Client: The target is Sb8: MPFPTLEQLKQQCRLDEDTTVEDDLLKTYAQAAIKRAENYLNRRLYEEAVPATDPDGLVVSDDVTLAIMLTVGYWYENREAQSIPMGFKALLEPYRYIPL
The starting nanobody, numbered sequentially along its chain, is: QVQLQESGGGLVQAGGSLRLSCAASGSVSSLLDVDWDRQAPGKQRELVATISPDGSTNYADSVKGRFTISRDNAKNTVYLQMNSLKPEDTAVYYCNARFWSGDRFRGDYWGQGTQVTVSS

The two are predicted to dock like this:
Amino acid sequence: MPFPTLEQLKQQCRLDEDTTVEDDLLKTYAQAAIKRAENYLNRRLYEEAVPATDPDGLVVSDDVTLAIMLTVGYWYENREAQSIPMGFKALLEPYRYIPL
Amino acid sequence: QVQLQESGGGLVQAGGSLRLSCAASGSVSSLLDVDWDRQAPGKQRELVATISPDGSTNYADSVKGRFTISRDNAKNTVYLQMNSLKPEDTAVYYCNARFWSGDRFRGDYWGQGTQVTVSS
């Protein structure tokens, strides 16, 4: 399960899995967190395999999944936040593509 | 299931225009990022244009100023308007999409492609 599921995001945010009222909000946060991760990594994230057309891509690992989940949970609890949680960069740093 | 269908390809003279469509059908809650790629015979597939859910776009240098990507969220459809076509634009054009399908975020879903041929 490379990207977080909506159920996992609800668990992160301490929401009942049967509650659907905030599904659109969580999906919006997930999309933003994925984009923020890709921008930080300088790499596109892929669910299963990196295509030959984008050799600099990265298959989502557990660290990346956790970074996305932490970020969604952080934004859910801090709706006015303009930042990312402290653990985000630490989890992603080993995977960054830094061009020479 | 989700199906992406490209259309709008064909044969056109240099300097002409075509409009490609990428329509999503099936269990798609919303289209997110959509890319147009192309692959000419004997060459690697290359990114042509991208469009984000908020309408933000990006283009390959080789097509800037000539191609315009747009989206119609009501139809789950993305378009590529190709103007001032050159023989070098001859390729099979593919769309790739990210989308929510129920509770699952999906990426790397490709259509079957549409042929564009630009004659001199």
């Amino acid at each position: 399960m490379p990207f977080p599921t909506l159920e996992q995001l609800k668990q992160q945010c301490r929401l009942d899995e049967d509650t659907t009222v905030e599904d659109d909000l969580l999906k919006t946060y997930a999309q933003a967190a994925i984009k923020r991760a890709e921008n930080y990594l300088n790499r596109r994230l892929y669910e299963e395999a990196v295509p030959a057309t984008d050799p600099d891509g990265l298959v989502v690992s557990d660290d990346v999944t956790l970074a996305i989940m932490l970020t969604v949970g952080y934004w859910y609890e801090n709706r006015e936040a303009q930042s990312i949680p402290m653990g985000f960069k630490a989890l992603l740093e080993p995977y960054r593509y830094i061009p020479l | 299931q989700v199906q992406l269908q490209e259309s709008g390809g064909g044969l056109v003279q240099a300097g002409g225009s075509l409009r490609l469509s990428c329509a999503a059908s099936g269990s798609v809650s919303s289209l997110l990022d959509v890319d147009w790629d192309r692959q000419a015979p004997g060459k690697q597939r290359e990114l042509v244009a991208t469009i984000s859910p908020d309408g933000s776009t990006n283009y390959a240098d080789s097509v800037k100023g000539r191609f315009t990507i747009s989206r119609d969220n009501a139809k789950n459809t993305v378009y590529l308007q190709m103007n001032s076509l050159k023989p070098e634009d001859t390729a099979v054009y593919y769309c790739n999409a990210r989308f929510w399908s129920g509770d699952r975020f999906r990426g790397d879903y490709w259509g079957q492609g549409t042929q564009v041929t630009v004659s001199s």

Consultant: Every structure and binding outcome here comes from computation rather than experiment.

Client: Would one anticipate weaker binding with L to P at position 32?

Consultant: Yes, weaker binding is predicted. L32, in CDR1, rests against target Q31, and the variant cannot be placed reliably. Proline may distort the loop by restricting its backbone.

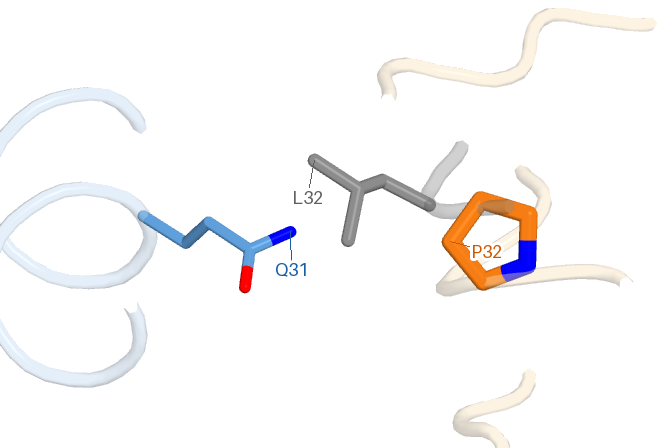
L to P at position 32 beside target Q31, with the old side chain gray, the new one orange and the target blue. Here and below, any dashes link polar atoms that lie close in one sampled model; the text follows the consensus of the predictions, so the two can differ.

Client: True or false: P to L at position 53 changes binding very little.

Consultant: True, as modelled. This CDR2 proline only grazes target Q31, and leucine makes no lasting contact. The starting design remains the baseline.

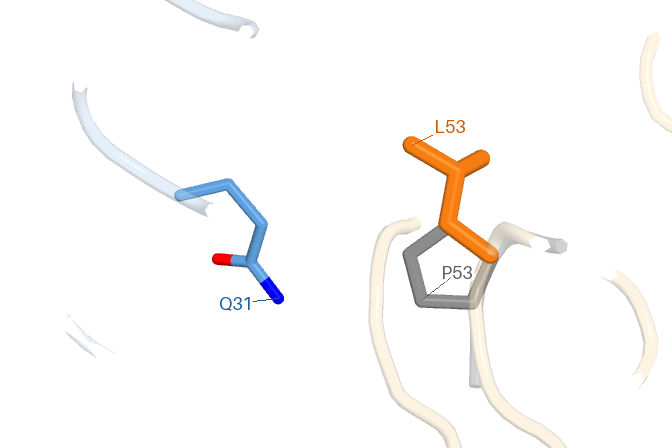
P to L at position 53, with target Q31.

Client: How does D to R at position 33 affect affinity?

Consultant: Predicted affinity falls sharply. Binder D33 forms a salt bridge with target K35, while the variant has no dependable bound arrangement. Arginine probably turns that attraction into repulsion.

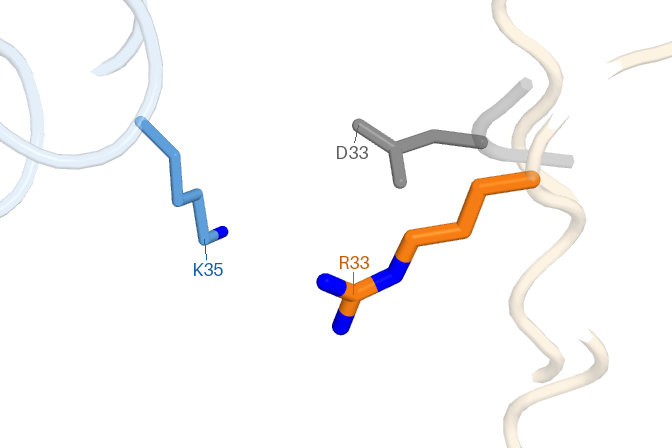
D to R at position 33, with target K35.

Client: Could L to Y at position 32 weaken the interaction?

Consultant: Unlikely; it is expected to stay similar. Tyrosine keeps leucine's contact with target Q31, hydrogen bonds to its backbone and reaches target K35. Binder D33 and D103, however, now lie near target E38 and E7 respectively, and those like charges may offset the gain.

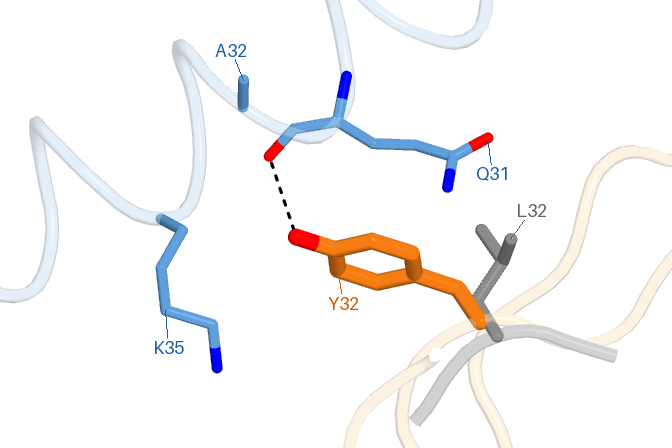
L to Y at position 32, with target Q31 and K35.

Client: Should we expect F to L at position 105 to bind less well?

Consultant: Yes, the prediction is weaker binding. F105, in CDR3, nestles against target F3 and I34. The smaller leucine may cover this hydrophobic patch poorly, though the variant's structure is too uncertain to tell.

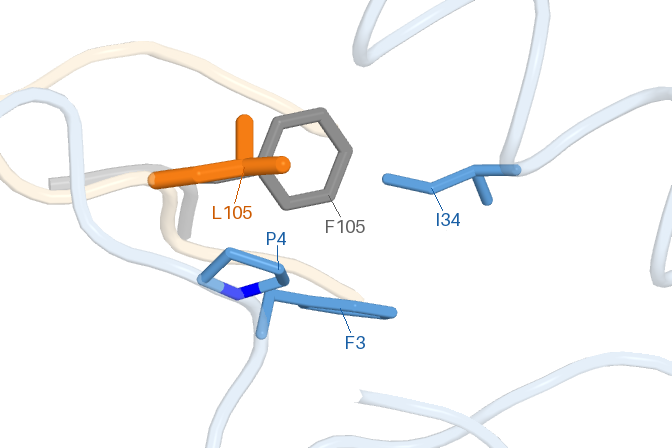
F to L at position 105, with target F3, P4 and I34.

Client: True or false: D to Y at position 108 makes little difference.

Consultant: False; predicted binding improves, and this becomes the baseline. Aspartate touches target Y46, whereas tyrosine lies against both R44 and Y46. The nanobody shifts, its D37 forms a salt bridge with target R44, and its R45 replaces its R98 as the positive charge near that arginine. Both the ring's broader packing and the shift may contribute.

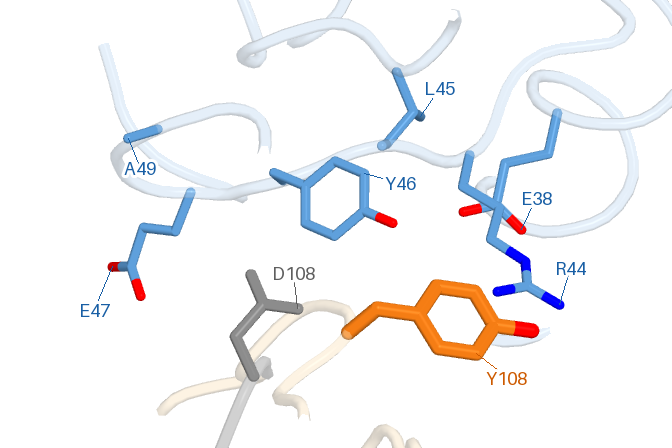
D to Y at position 108, with target E38, R44, L45 and Y46.

Client: What does Y to H at position 109 do to affinity?

Consultant: Computed affinity increases, so H109 joins Y108 in the baseline. Neither side chain at 109 holds a contact with the target. Binder R98 gains contacts with target K35 and the Q31 backbone, which suggests an indirect effect, but the cause is unclear.

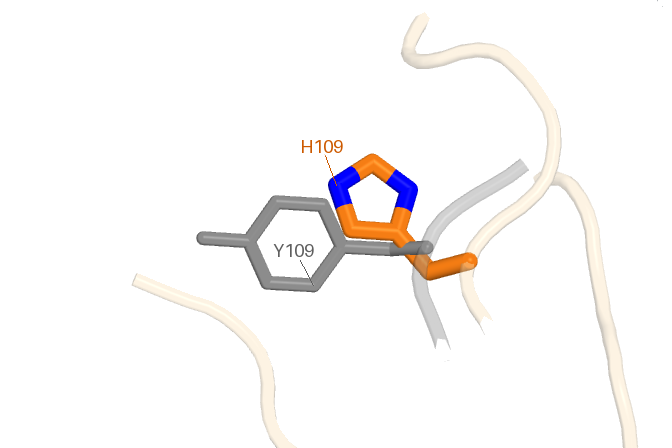
Y to H at position 109, with no target residue near enough to draw.

Client: Might L to T at position 32 weaken binding?

Consultant: Probably not; modelled binding is comparable, and the baseline stands. Threonine meets target Q31 as leucine does. Binder R98 and F105 lose touch with that glutamine, while R98 settles against target E38.

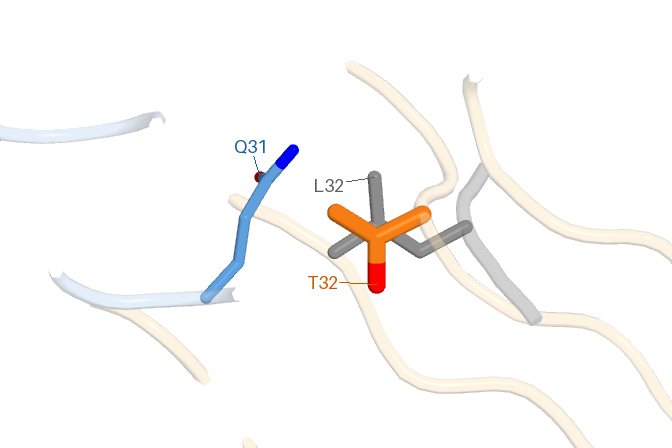
L to T at position 32, with target Q31.

Client: Would one anticipate poorer binding from S to H at position 52?

Consultant: Yes, poorer binding is predicted. The CDR2 serine hydrogen bonds to target K35, which histidine merely brushes. Binder Y108 also loses its backbone hydrogen bond with target L45, so the bulkier ring may disturb the fit more widely.

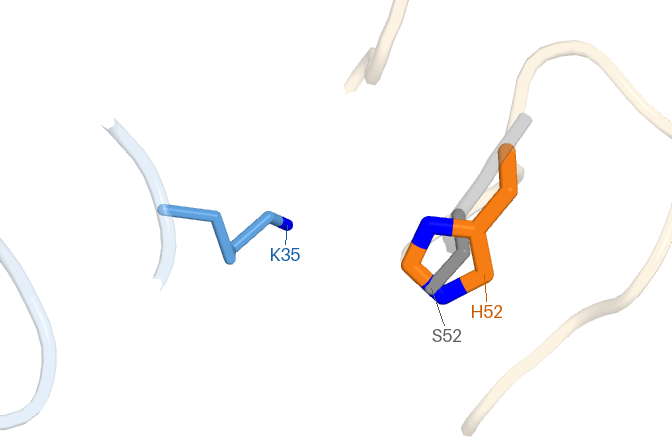
S to H at position 52, with target K35.

Client: True or false: the reverse swap, Y to D at position 108, hardly matters.

Consultant: False; computed binding deteriorates. Aspartate keeps contact with target Y46 and pairs with R44, but gives up tyrosine's packing against target E38 and R44 and the backbone bond with L45. The nanobody shifts and its D37 salt bridge disappears. The new charge pair apparently cannot repay those losses.

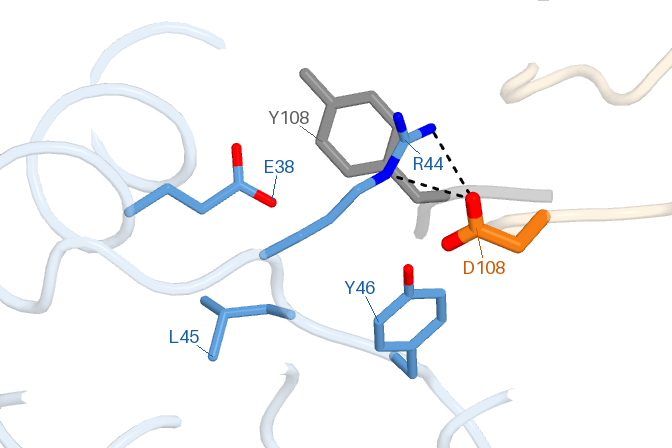
Y to D at position 108, with target E38, R44, L45 and Y46.

Client: Evaluate the effect of L to I at position 32.

Consultant: Predicted affinity decreases. Both side chains touch target Q31. Binder R98 loses its bond to that residue's backbone, but threonine at 32 has the same effect without a penalty, so the contacts leave this unexplained.

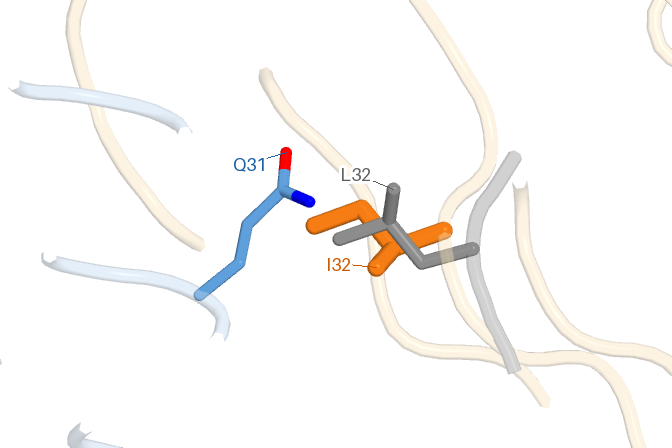
L to I at position 32, with target Q31.

Client: Could R to Q at position 98 weaken the interaction?

Consultant: Unlikely; it is predicted to strengthen it, and Q98 enters the baseline. Arginine forms a salt bridge with target E38, bonds to the Q31 backbone and presses against K35. Glutamine simply hydrogen bonds to E38, while target K35 switches its hydrogen bond from binder S52 to Y108. A neutral side chain may sit more comfortably near that lysine.

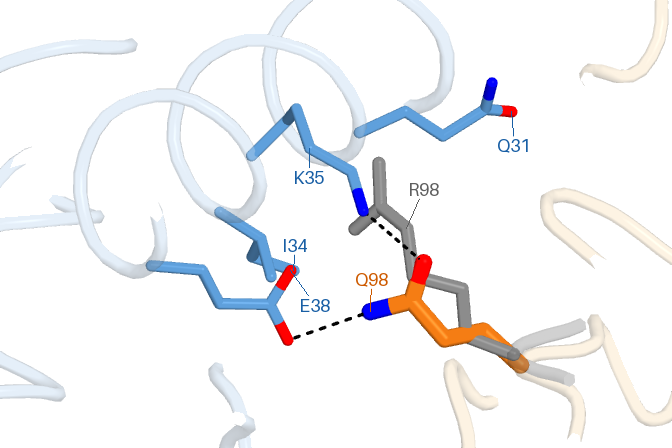
R to Q at position 98, with target Q31, K35 and E38.

Client: Would you expect Y to E at position 108 to bind less well than this baseline?

Consultant: Yes, far weaker binding is expected. Glutamate retains the contacts with target R44, L45 and Y46, and even adds a salt bridge to R44. But it loses the hydrogen bond to target K35 and brings negative charge near E38. That repulsion and the missing ring probably outweigh the bridge.

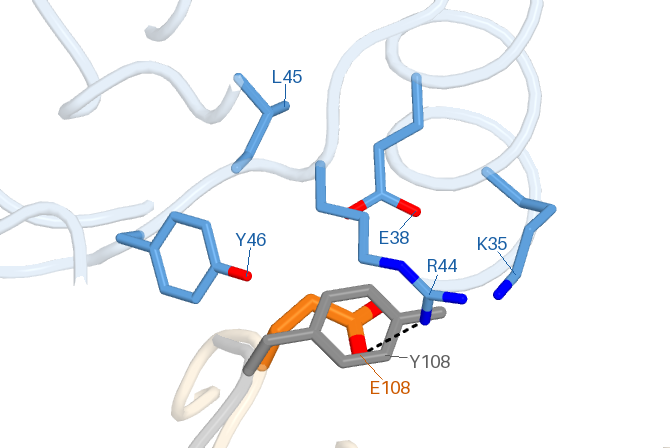
Y to E at position 108, with target K35, E38, R44 and Y46.

Client: True or false: W to E at position 100 leaves binding much the same.

Consultant: False; modelled binding deteriorates greatly. Tryptophan lies across target K27 and Q31 and hydrogen bonds to the latter. The variant yields no trustworthy placement, suggesting that a negative charge cannot replace the broad ring, even beside a lysine.

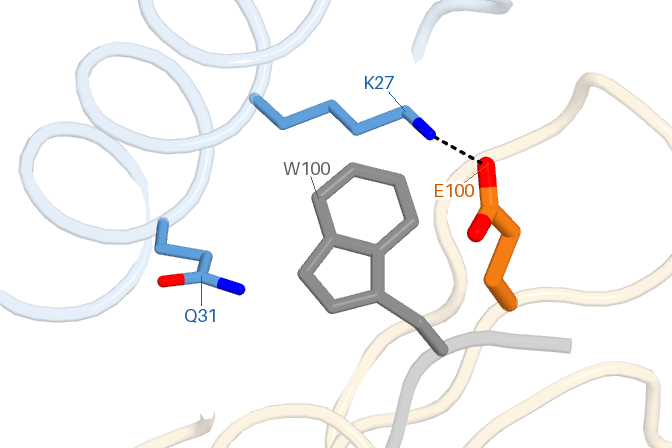
W to E at position 100, with target K27 and Q31.

Client: How does affinity respond to F to R at position 105?

Consultant: It drops steeply in the prediction. Arginine still reaches target F3 and I34 and adds a hydrogen bond to Q31, but binder N96 and Q98 lose their bonds to target R44 and E38. A charged group probably suits this hydrophobic patch poorly.

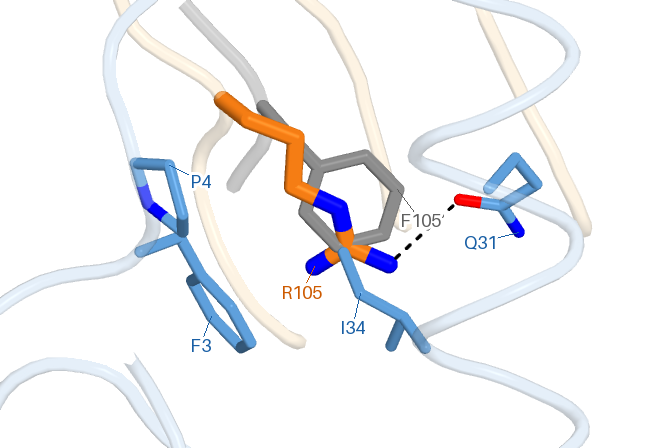
F to R at position 105, with target F3, Q31 and I34.

Client: Could F to L at position 105 weaken binding on the current baseline?

Consultant: Yes, a large loss is predicted. Leucine also touches target F3 and I34, but the loop loses the hydrogen bond from binder G102 to target K27 and the salt bridge from binder R104 to target E47. Hydrophobicity alone seems insufficient; the ring's size and shape may help position CDR3.

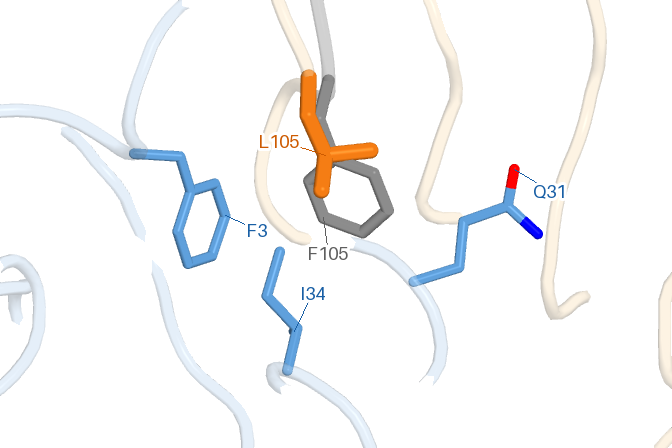
F to L at position 105, with target F3, Q31 and I34.

Client: Would one anticipate weaker binding with D to W at position 103?

Consultant: Yes, much weaker binding is predicted. Aspartate touches target L6 and forms a salt bridge with K27, despite the nearby target D23. Tryptophan contacts target L6 and E7 but leaves K27, and binder Y108 loses its backbone bond with target L45. The lost charge pair plausibly matters.

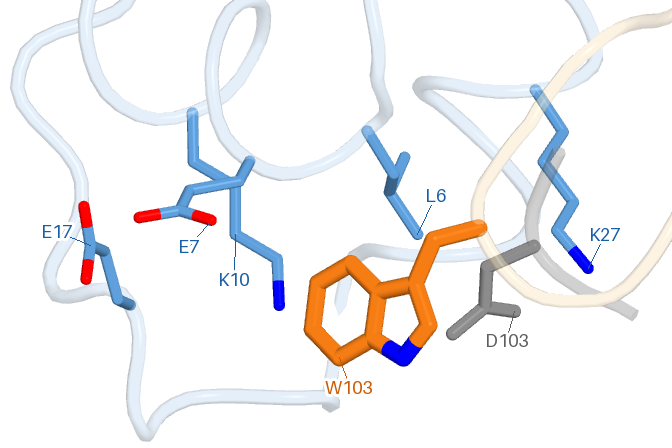
D to W at position 103, with target L6, E7 and K27.

Client: True or false: Y to A at position 108 has little effect.

Consultant: False; computed binding is far worse. Alanine preserves the backbone bond with target L45 and contact with Y46, but loses the R44 packing and the K35 hydrogen bond. This suggests that tyrosine's side chain itself matters.

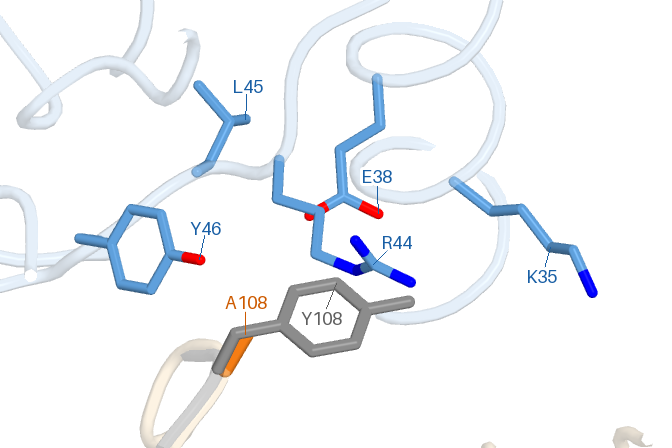
Y to A at position 108, with target K35, R44, L45 and Y46.

Client: Which design comes out best overall?

Consultant: The one carrying D to Y at position 108, Y to H at position 109 and R to Q at position 98. Its interface is modelled with confidence, and it is predicted to bind far better than the start: QVQLQESGGGLVQAGGSLRLSCAASGSVSSLLDVDWDRQAPGKQRELVATISPDGSTNYADSVKGRFTISRDNAKNTVYLQMNSLKPEDTAVYYCNAQFWSGDRFRGYHWGQGTQVTVSS

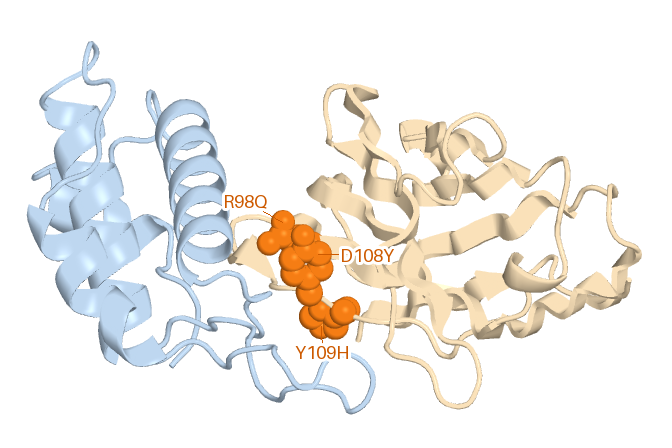
The final complex, with the target pale blue, the binder pale orange and the changed side chains as orange spheres.

Client: So what does Sb8 want from a binder?

Consultant: The predictions favor aromatic side chains in CDR3: W100 against target K27 and Q31, F105 against target F3 and I34, and Y108 against target R44 and Y46. They also favor acidic D33 and D103 facing target K35 and K27, and neutral Q98 bonding to target E38. Small S52 fares better than histidine, while H109 helps for no evident reason.

They argue against replacing those rings with smaller or charged side chains, reversing the charge at 33, or putting tryptophan at 103. Position 53 tolerates leucine, and position 32 accepts tyrosine or threonine, but proline and isoleucine there are best avoided.